Side-chain swaps in an antibody against sigma factor SigI

A glutamate on a helix of the target, RNA polymerase sigma factor SigI from Mycobacteriaceae, offers its negative charge to an antibody Fv. The rest of the site is mostly helical too, mixing small side chains with polar and charged ones. All structures and outcomes here are computed, with each effect inferred by comparing predicted interfaces rather than measured.

Target sequence: MAGAAPAAVGVDAAEHRQVTDAFITACANGDLAALASVLDPSVWGVGTVLTDPALRQVNHGRHDVATNLLRYLGPGATVVSAAEPVLLAYDRRRLFAVVVLTIRDGLVLKIEATADPSARTQ

Starting antibody: VH: QVQLVESGGGVVKPGGSLRVSCVVSGFSIYDYAMHWVRQAPGKGLEWVSSIGEFDGPTNYAESVKGRFTISRDNAKNSLYLQMNSLRAEDTAVYYCARGRYRVARGPWLDPWGQGTLVTVSS VL: QAVVTQPPSVSGAPGQRVIISCTGSGSSIGASNYVHWYQQLPGTAPKLLIYGNSKRPSGVPDRFSGSKSGTSASLAITGLQAEDEADYYCQSSGSRYILVFGGGTKLTVL

The two are predicted to dock like this:
Amino acid sequence: MAGAAPAAVGVDAAEHRQVTDAFITACANGDLAALASVLDPSVWGVGTVLTDPALRQVNHGRHDVATNLLRYLGPGATVVSAAEPVLLAYDRRRLFAVVVLTIRDGLVLKIEATADPSARTQ
Amino acid sequence: QVQLVESGGGVVKPGGSLRVSCVVSGFSIYDYAMHWVRQAPGKGLEWVSSIGEFDGPTNYAESVKGRFTISRDNAKNSLYLQMNSLRAEDTAVYYCARGRYRVARGPWLDPWGQGTLVTVSS
Amino acid sequence: QAVVTQPPSVSGAPGQRVIISCTGSGSSIGASNYVHWYQQLPGTAPKLLIYGNSKRPSGVPDRFSGSKSGTSASLAITGLQAEDEADYYCQSSGSRYILVFGGGTKLTVL
Repeated sequence: MAGAAPAAVGVDAAEHRQVTDAFITACANGDLAALASVLDPSVWGVGTVLTDPALRQVNHGRHDVATNLLRYLGPGATVVSAAEPVLLAYDRRRLFAVVVLTIRDGLVLKIEATADPSARTQ
Repeated sequence: QVQLVESGGGVVKPGGSLRVSCVVSGFSIYDYAMHWVRQAPGKGLEWVSSIGEFDGPTNYAESVKGRFTISRDNAKNSLYLQMNSLRAEDTAVYYCARGRYRVARGPWLDPWGQGTLVTVSS
Repeated sequence: QAVVTQPPSVSGAPGQRVIISCTGSGSSIGASNYVHWYQQLPGTAPKLLIYGNSKRPSGVPDRFSGSKSGTSASLAITGLQAEDEADYYCQSSGSRYILVFGGGTKLTVL
């Protein structure tokens, strides 16, 4: 597109992919310390759980956010990257959650998730 | 005002035991990997031991394995190094340091305490 | 032990540029390892100078710069000043929790 050959994908984009991949791997492994290691000390997470009525849950801090993430996205779920910054979480083959990461300075600052518990197996 | 203050150094005979301590303010030691690094008089830095965040794994340099034990007391925000079967070559200033980590940058130490001198002498 | 190697000493005159090298094997310094640098002024604790090969923490002058290529990393100091006289250590890692220090380089300002 540009007249000169485009520069390689910027360092920030590569770092964001590394953080996202580490996030996904930590979830798959159920590894609390690894998951916490990619979270900002001031991290917070907001989840909307699609019950009737819908529930909004907020968590703060590396330990509490990581612990809560593993309850939903740990082993038993499959988390994949869709398009940055969006992650999709599946139970077997059923999509049950959409997760958006806000990454700054090599750490996840915010996690926003919408989850449909009726899509998870009993 | 992050501070790391080591204490408990002193003179001990070969084969003896000593415990050095590091009292931390300005952050919770539970949330970070913590390290001990030593420096023999006139010599370079030698990594000694670490303990991972959230009661994570302990690790030791081969030269101290089986003789030294790292631990922490989260309620006192304090890091410890129990040193048994001390040898002359363990004579050094012992520094505690906070582990930092980014998946895209690896682990490093920031900040360091001012150190406590352990002398193993007949 | 296969460790990270630094020259034992370097020197330079005020205003000049010096380079301190940090070399290892592929397992010590390689594609997946990052190199960090510490300055230790006489009688003091080490202080972080460069992290992640080339990043400067707040408060470190831009005359300090770091780079890495292959199994080698370098710390460059430009505009050398008398207060730069110190020991400099590079550090790599074997894992997230296990660190490897170079032997240190004494910088003398002539």

Antibody residues are marked HC (heavy chain) or LC (light chain) and numbered sequentially along each chain; unmarked residues are the target's. At the start, that glutamate, E15, forms a salt bridge with HC R105 and touches HC A104. In the same loop, CDR-H3, HC V103 rests against Q18, V19 and A22, HC R102 pairs with D105, and HC Y101 meets S37. Elsewhere, HC F54 covers A36 and H63, and the backbone of HC D31 hydrogen-bonds to R62. Each mutant is built on and compared with the incumbent, the best design so far.

Problem: Does the HC Y30N mutant hold on to the target more tightly?

Solution: Seemingly not; its predicted grip stays similar. This CDR-H1 tyrosine only grazes H63, and the smaller asparagine finds no lasting contact, so there appears to be little to lose. The incumbent stays.

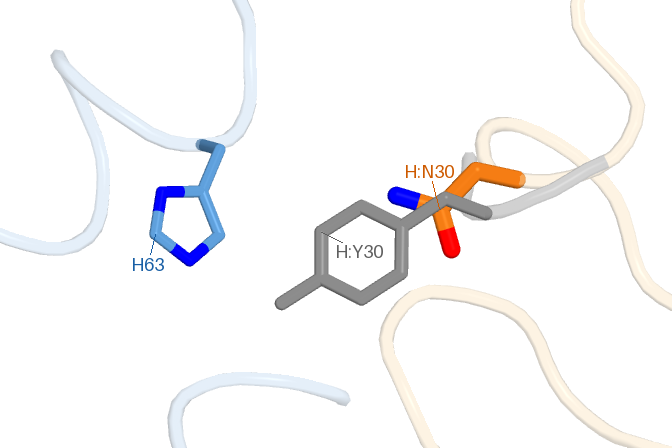
HC Y30N beside H63, with the old side chain gray, the new one orange and the target's residue blue. Here and below, any dashes link polar atoms that lie close in one sampled model; some don't hold up in repeat predictions, and the text doesn't count them.

Problem: Do HC Y32L and HC R102L together make this a weaker binder?

Solution: Yes, a weaker binder in the prediction. In CDR-H3, HC L102 still lies against G106 and L107, but it cannot make the arginine's salt bridge with D105 or its hydrogen bond to that residue's backbone. In CDR-H1, HC L32 keeps a faint contact with R62 and loses one with P41. Either swap could be responsible, and neither is kept.

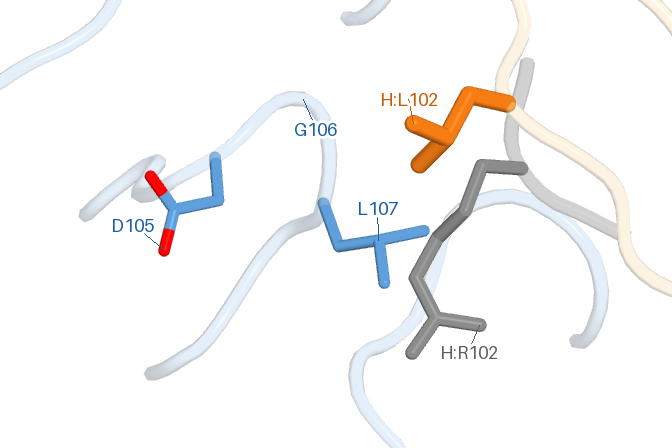
HC R102L with target residues D105, G106 and L107.

Problem: Does LC Y34F retain, exceed or fall short of the incumbent's binding?

Solution: It is predicted to retain it. The CDR-L1 tyrosine brushes Q18, while phenylalanine, lacking the hydroxyl, has no consistent partner. The hydroxyl seems to add little in this design, and the incumbent stands.

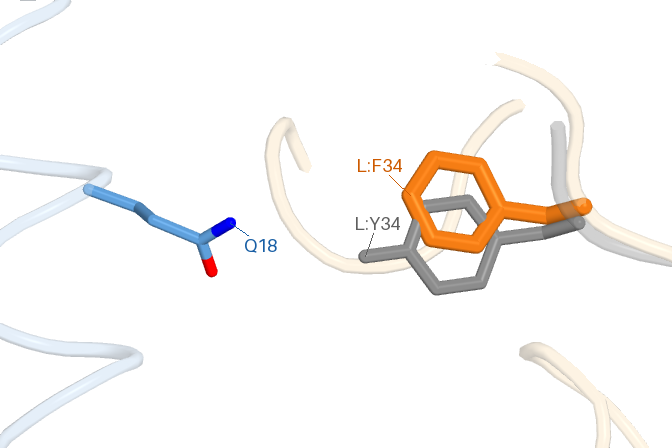
LC Y34F with target residue Q18.

Problem: What is the verdict on HC Y32F: tighter, looser or the same?

Solution: About the same, as modelled. Both rings make light contact with P41 and R62, which suggests that the hydroxyl is dispensable here. The swap is not carried forward.

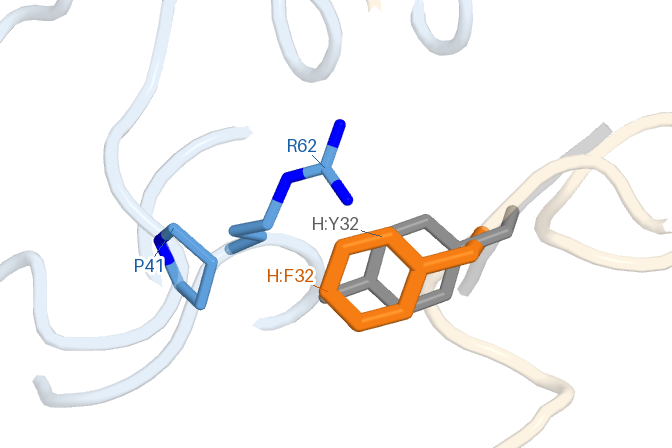
HC Y32F with target residues P41 and R62.

Problem: Does the mutant with HC F54W and HC V103I hold on more tightly?

Solution: Seemingly not; its predicted grip loosens greatly. In the incumbent, HC F54 of CDR-H2 lies on A36 and H63, and HC V103 fits against Q18, V19 and A22. The mutant cannot be placed reliably, so its contacts are unknown. Both swaps add bulk against helices, and crowding at either spot is plausible. Both are dropped.

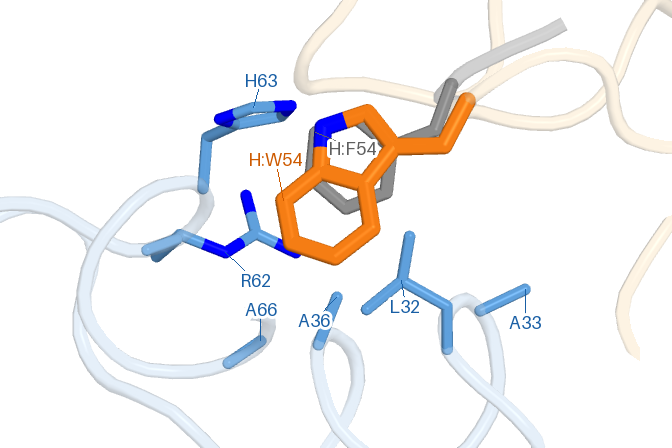
HC F54W with target residues including L32, A33, A36, R62 and H63.

Problem: Would HC A104G with HC R105V make the antibody a weaker binder?

Solution: Yes, it is predicted to be far weaker. Both original residues engage E15, the alanine through close contact and the arginine through charge, and without them no dependable arrangement emerges. Valine cannot form the salt bridge, while glycine removes a methyl group and may slacken the loop. Their shares of the loss cannot be separated, and the incumbent remains.

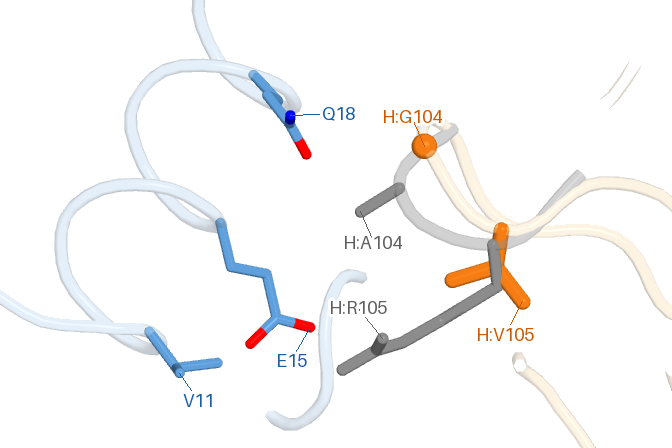
HC A104G and HC R105V with target residues V11, E15 and Q18.

Problem: Does HC V103G with LC R96W retain, exceed or fall short of the incumbent's binding?

Solution: It falls far short in the prediction. Glycine removes the side chain that covers Q18, V19 and A22, and tryptophan puts a large ring in CDR-L3, where arginine merely skims A33 and S37. The mutant's position on the target is uncertain, so an empty hydrophobic patch and an obstructive ring are both only possible causes. Neither swap survives.

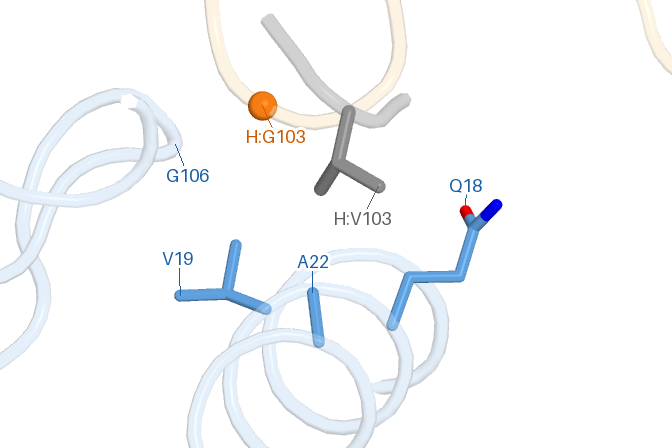
HC V103G, laid onto the earlier design's pose, with target residues Q18, V19, A22 and G106.

Problem: How does LC R96K come out: tighter, looser or the same?

Solution: Computed binding is about the same. Lysine keeps the slight contacts with A33 and S37, as might be expected of another long, positively charged side chain. The incumbent keeps its arginine.

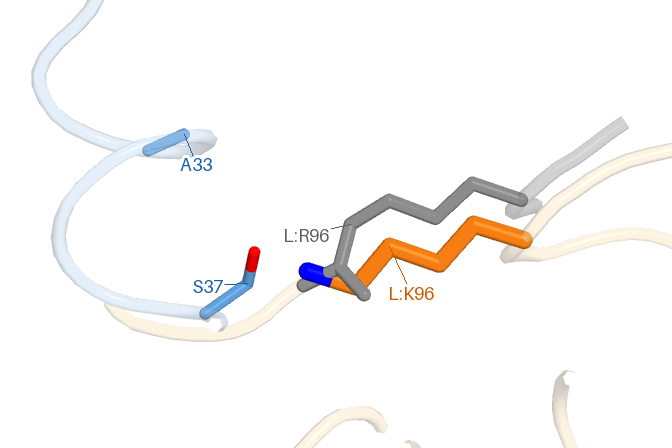
LC R96K with target residues A33 and S37.

Problem: Does the mutant with HC V103P and HC P107N grip the target more tightly?

Solution: Seemingly yes; its predicted grip improves. HC P103 keeps the valine's contacts with V19 and A22 and trades Q18 for V38, while HC A104 takes up Q18. HC position 107 has no steady contact before or after. Removing one proline and adding another may reshape CDR-H3 to seat a compact ring on this nonpolar patch, though neither swap can be credited alone. This mutant becomes the incumbent.

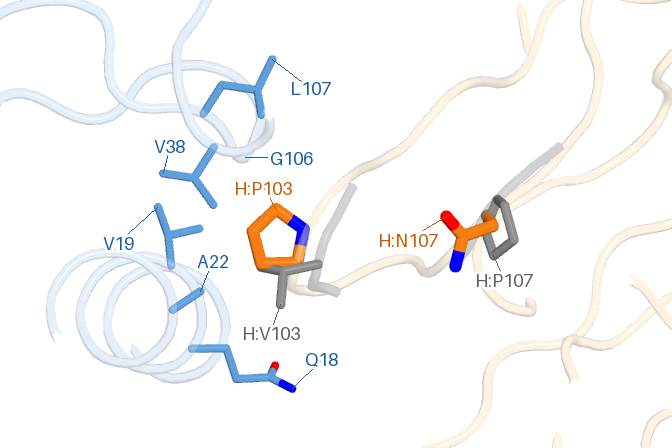
HC V103P and HC P107N with target residues including Q18, V19, A22 and V38.

Problem: Do HC Y101R and LC Y34F together make a weaker binder?

Solution: Yes, a much weaker one by prediction. In the incumbent, HC Y101 leans on S37 and LC Y34 now hydrogen-bonds to Q18; the mutant has no trustworthy placement. Arginine replaces a flat ring with a flexible charge, and phenylalanine cannot make that hydrogen bond. The earlier tolerance of LC Y34F comes from a design without the bond, so the blame cannot go to HC Y101R alone. Both tyrosines stay.

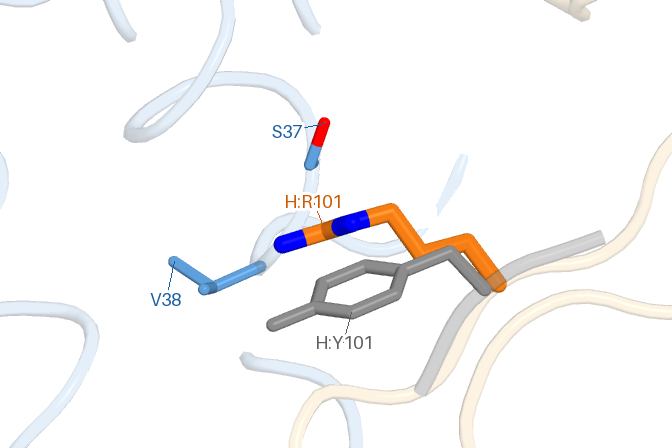
HC Y101R with target residues S37 and V38.

Problem: Does LC R96I match, exceed or fall short of the incumbent's binding?

Solution: It is predicted to fall short. Isoleucine settles against A34, whereas arginine only brushes S37, so the contacts alone do not explain the loss. Since lysine is tolerated, length or positive charge may matter here. The swap is discarded.

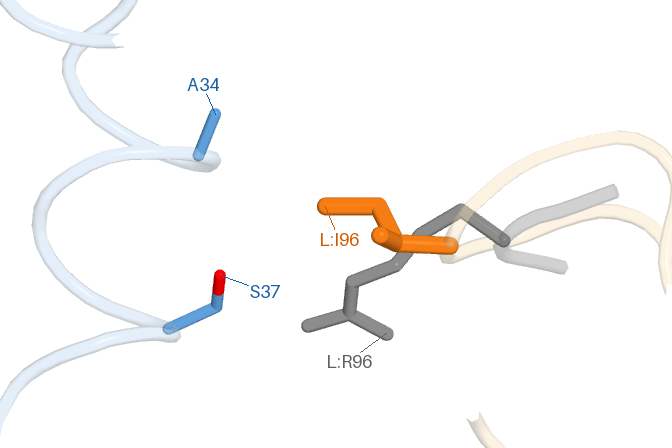
LC R96I with target residues A34 and S37.

Problem: What is the verdict on HC E53L: tighter, looser or the same?

Solution: Much tighter, as modelled. The CDR-H2 glutamate hardly reaches A33 and S37, but leucine sits snugly on A33 and A36, and neighbouring HC F54 gains contact with L32. Alanines offer a carboxylate no partner, so a hydrophobic side chain probably suits this helix face far better. This mutant becomes the incumbent.

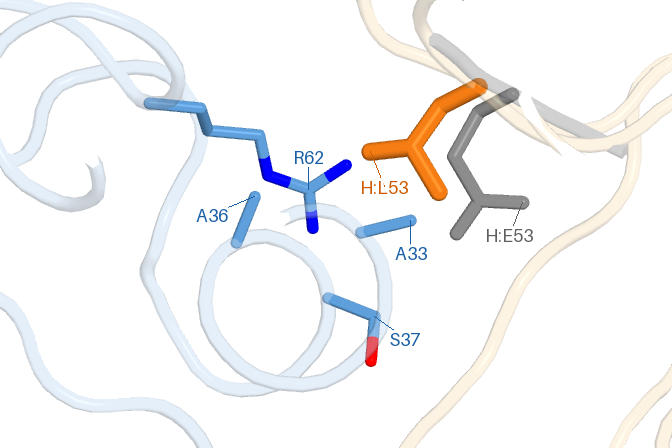
HC E53L with target residues A33, A36, S37 and R62.

Problem: Does the HC P103L mutant hold on to the target more tightly?

Solution: Seemingly not; its predicted grip loosens sharply. Proline nestles against V19, A22 and V38, whereas leucine lies only against Q18. HC A104 also loses Q18, and HC L53 comes away from A33 and A36. The longer side chain probably fits the patch poorly and shifts the antibody, disturbing another loop as well. Proline is retained.

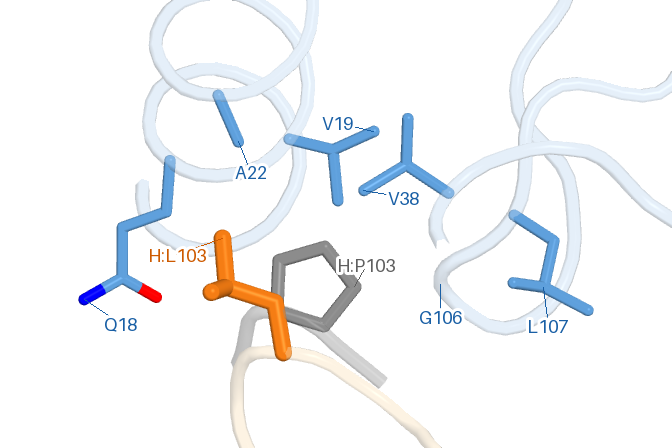
HC P103L with target residues including Q18, V19, A22 and V38.

Problem: Would HC Y30D with HC R102T make this a weaker binder?

Solution: Not weaker, just about equivalent in the prediction. Aspartate gives up the contact that HC Y30 now makes with H63. Threonine stays against G106 and L107 but loses the hydrogen bond to the D105 backbone. Meanwhile HC D55 replaces HC F54 against L32, and HC P103 gains Q18, which may compensate. The incumbent already lacks the D105 salt bridge, perhaps making the arginine easier to spare. Neither swap is adopted.

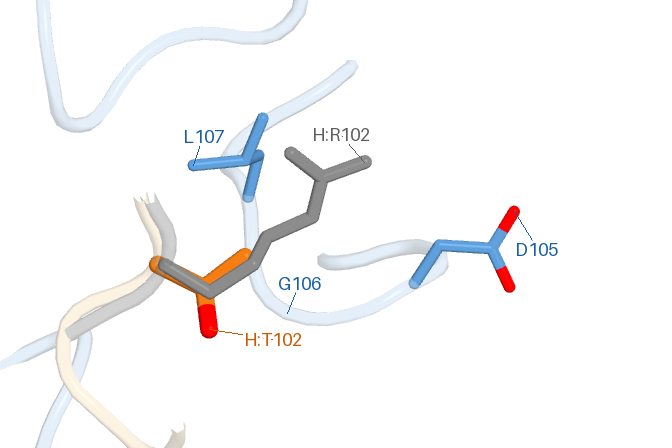
HC R102T with target residues D105, G106 and L107.

The best design overall carries HC E53L, HC V103P and HC P107N. It is predicted to bind far better than the start, with a confidently modelled interface.

Final antibody: VH: QVQLVESGGGVVKPGGSLRVSCVVSGFSIYDYAMHWVRQAPGKGLEWVSSIGLFDGPTNYAESVKGRFTISRDNAKNSLYLQMNSLRAEDTAVYYCARGRYRPARGNWLDPWGQGTLVTVSS VL: QAVVTQPPSVSGAPGQRVIISCTGSGSSIGASNYVHWYQQLPGTAPKLLIYGNSKRPSGVPDRFSGSKSGTSASLAITGLQAEDEADYYCQSSGSRYILVFGGGTKLTVL

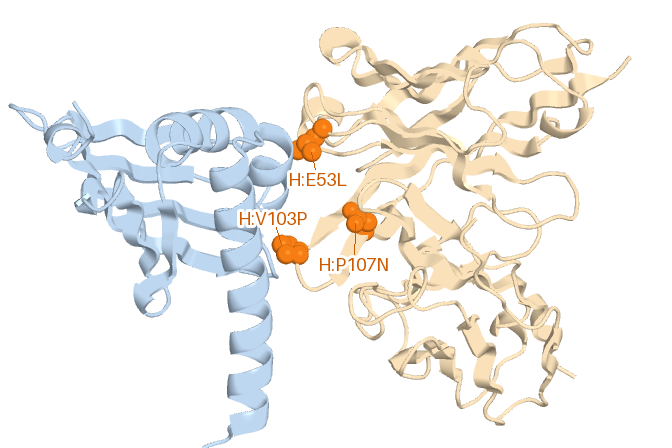
The final complex, with the target pale blue, the antibody pale orange and the side chains that differ from the start as orange spheres.

The predictions favor a binder that covers two nonpolar patches. One takes leucine at HC 53 and phenylalanine at HC 54, spanning L32, A33 and A36. The other, formed by V19, A22 and V38, takes a compact side chain at HC 103, with proline doing best alongside HC N107. Around these, the favored design keeps small HC A104 and positive HC R105 at E15, aromatic HC Y101 on S37, and the LC Y34 hydroxyl bonded to Q18, though the evidence for these comes from paired swaps. LC 96 appears to prefer a long, positive side chain, and its arginine ends up hydrogen-bonded to S37. HC 30 is more forgiving, as HC 102 can be in some settings. The predictions argue against glutamate at HC 53, leucine at HC 103, isoleucine at LC 96, and stripping away both side chains that meet E15.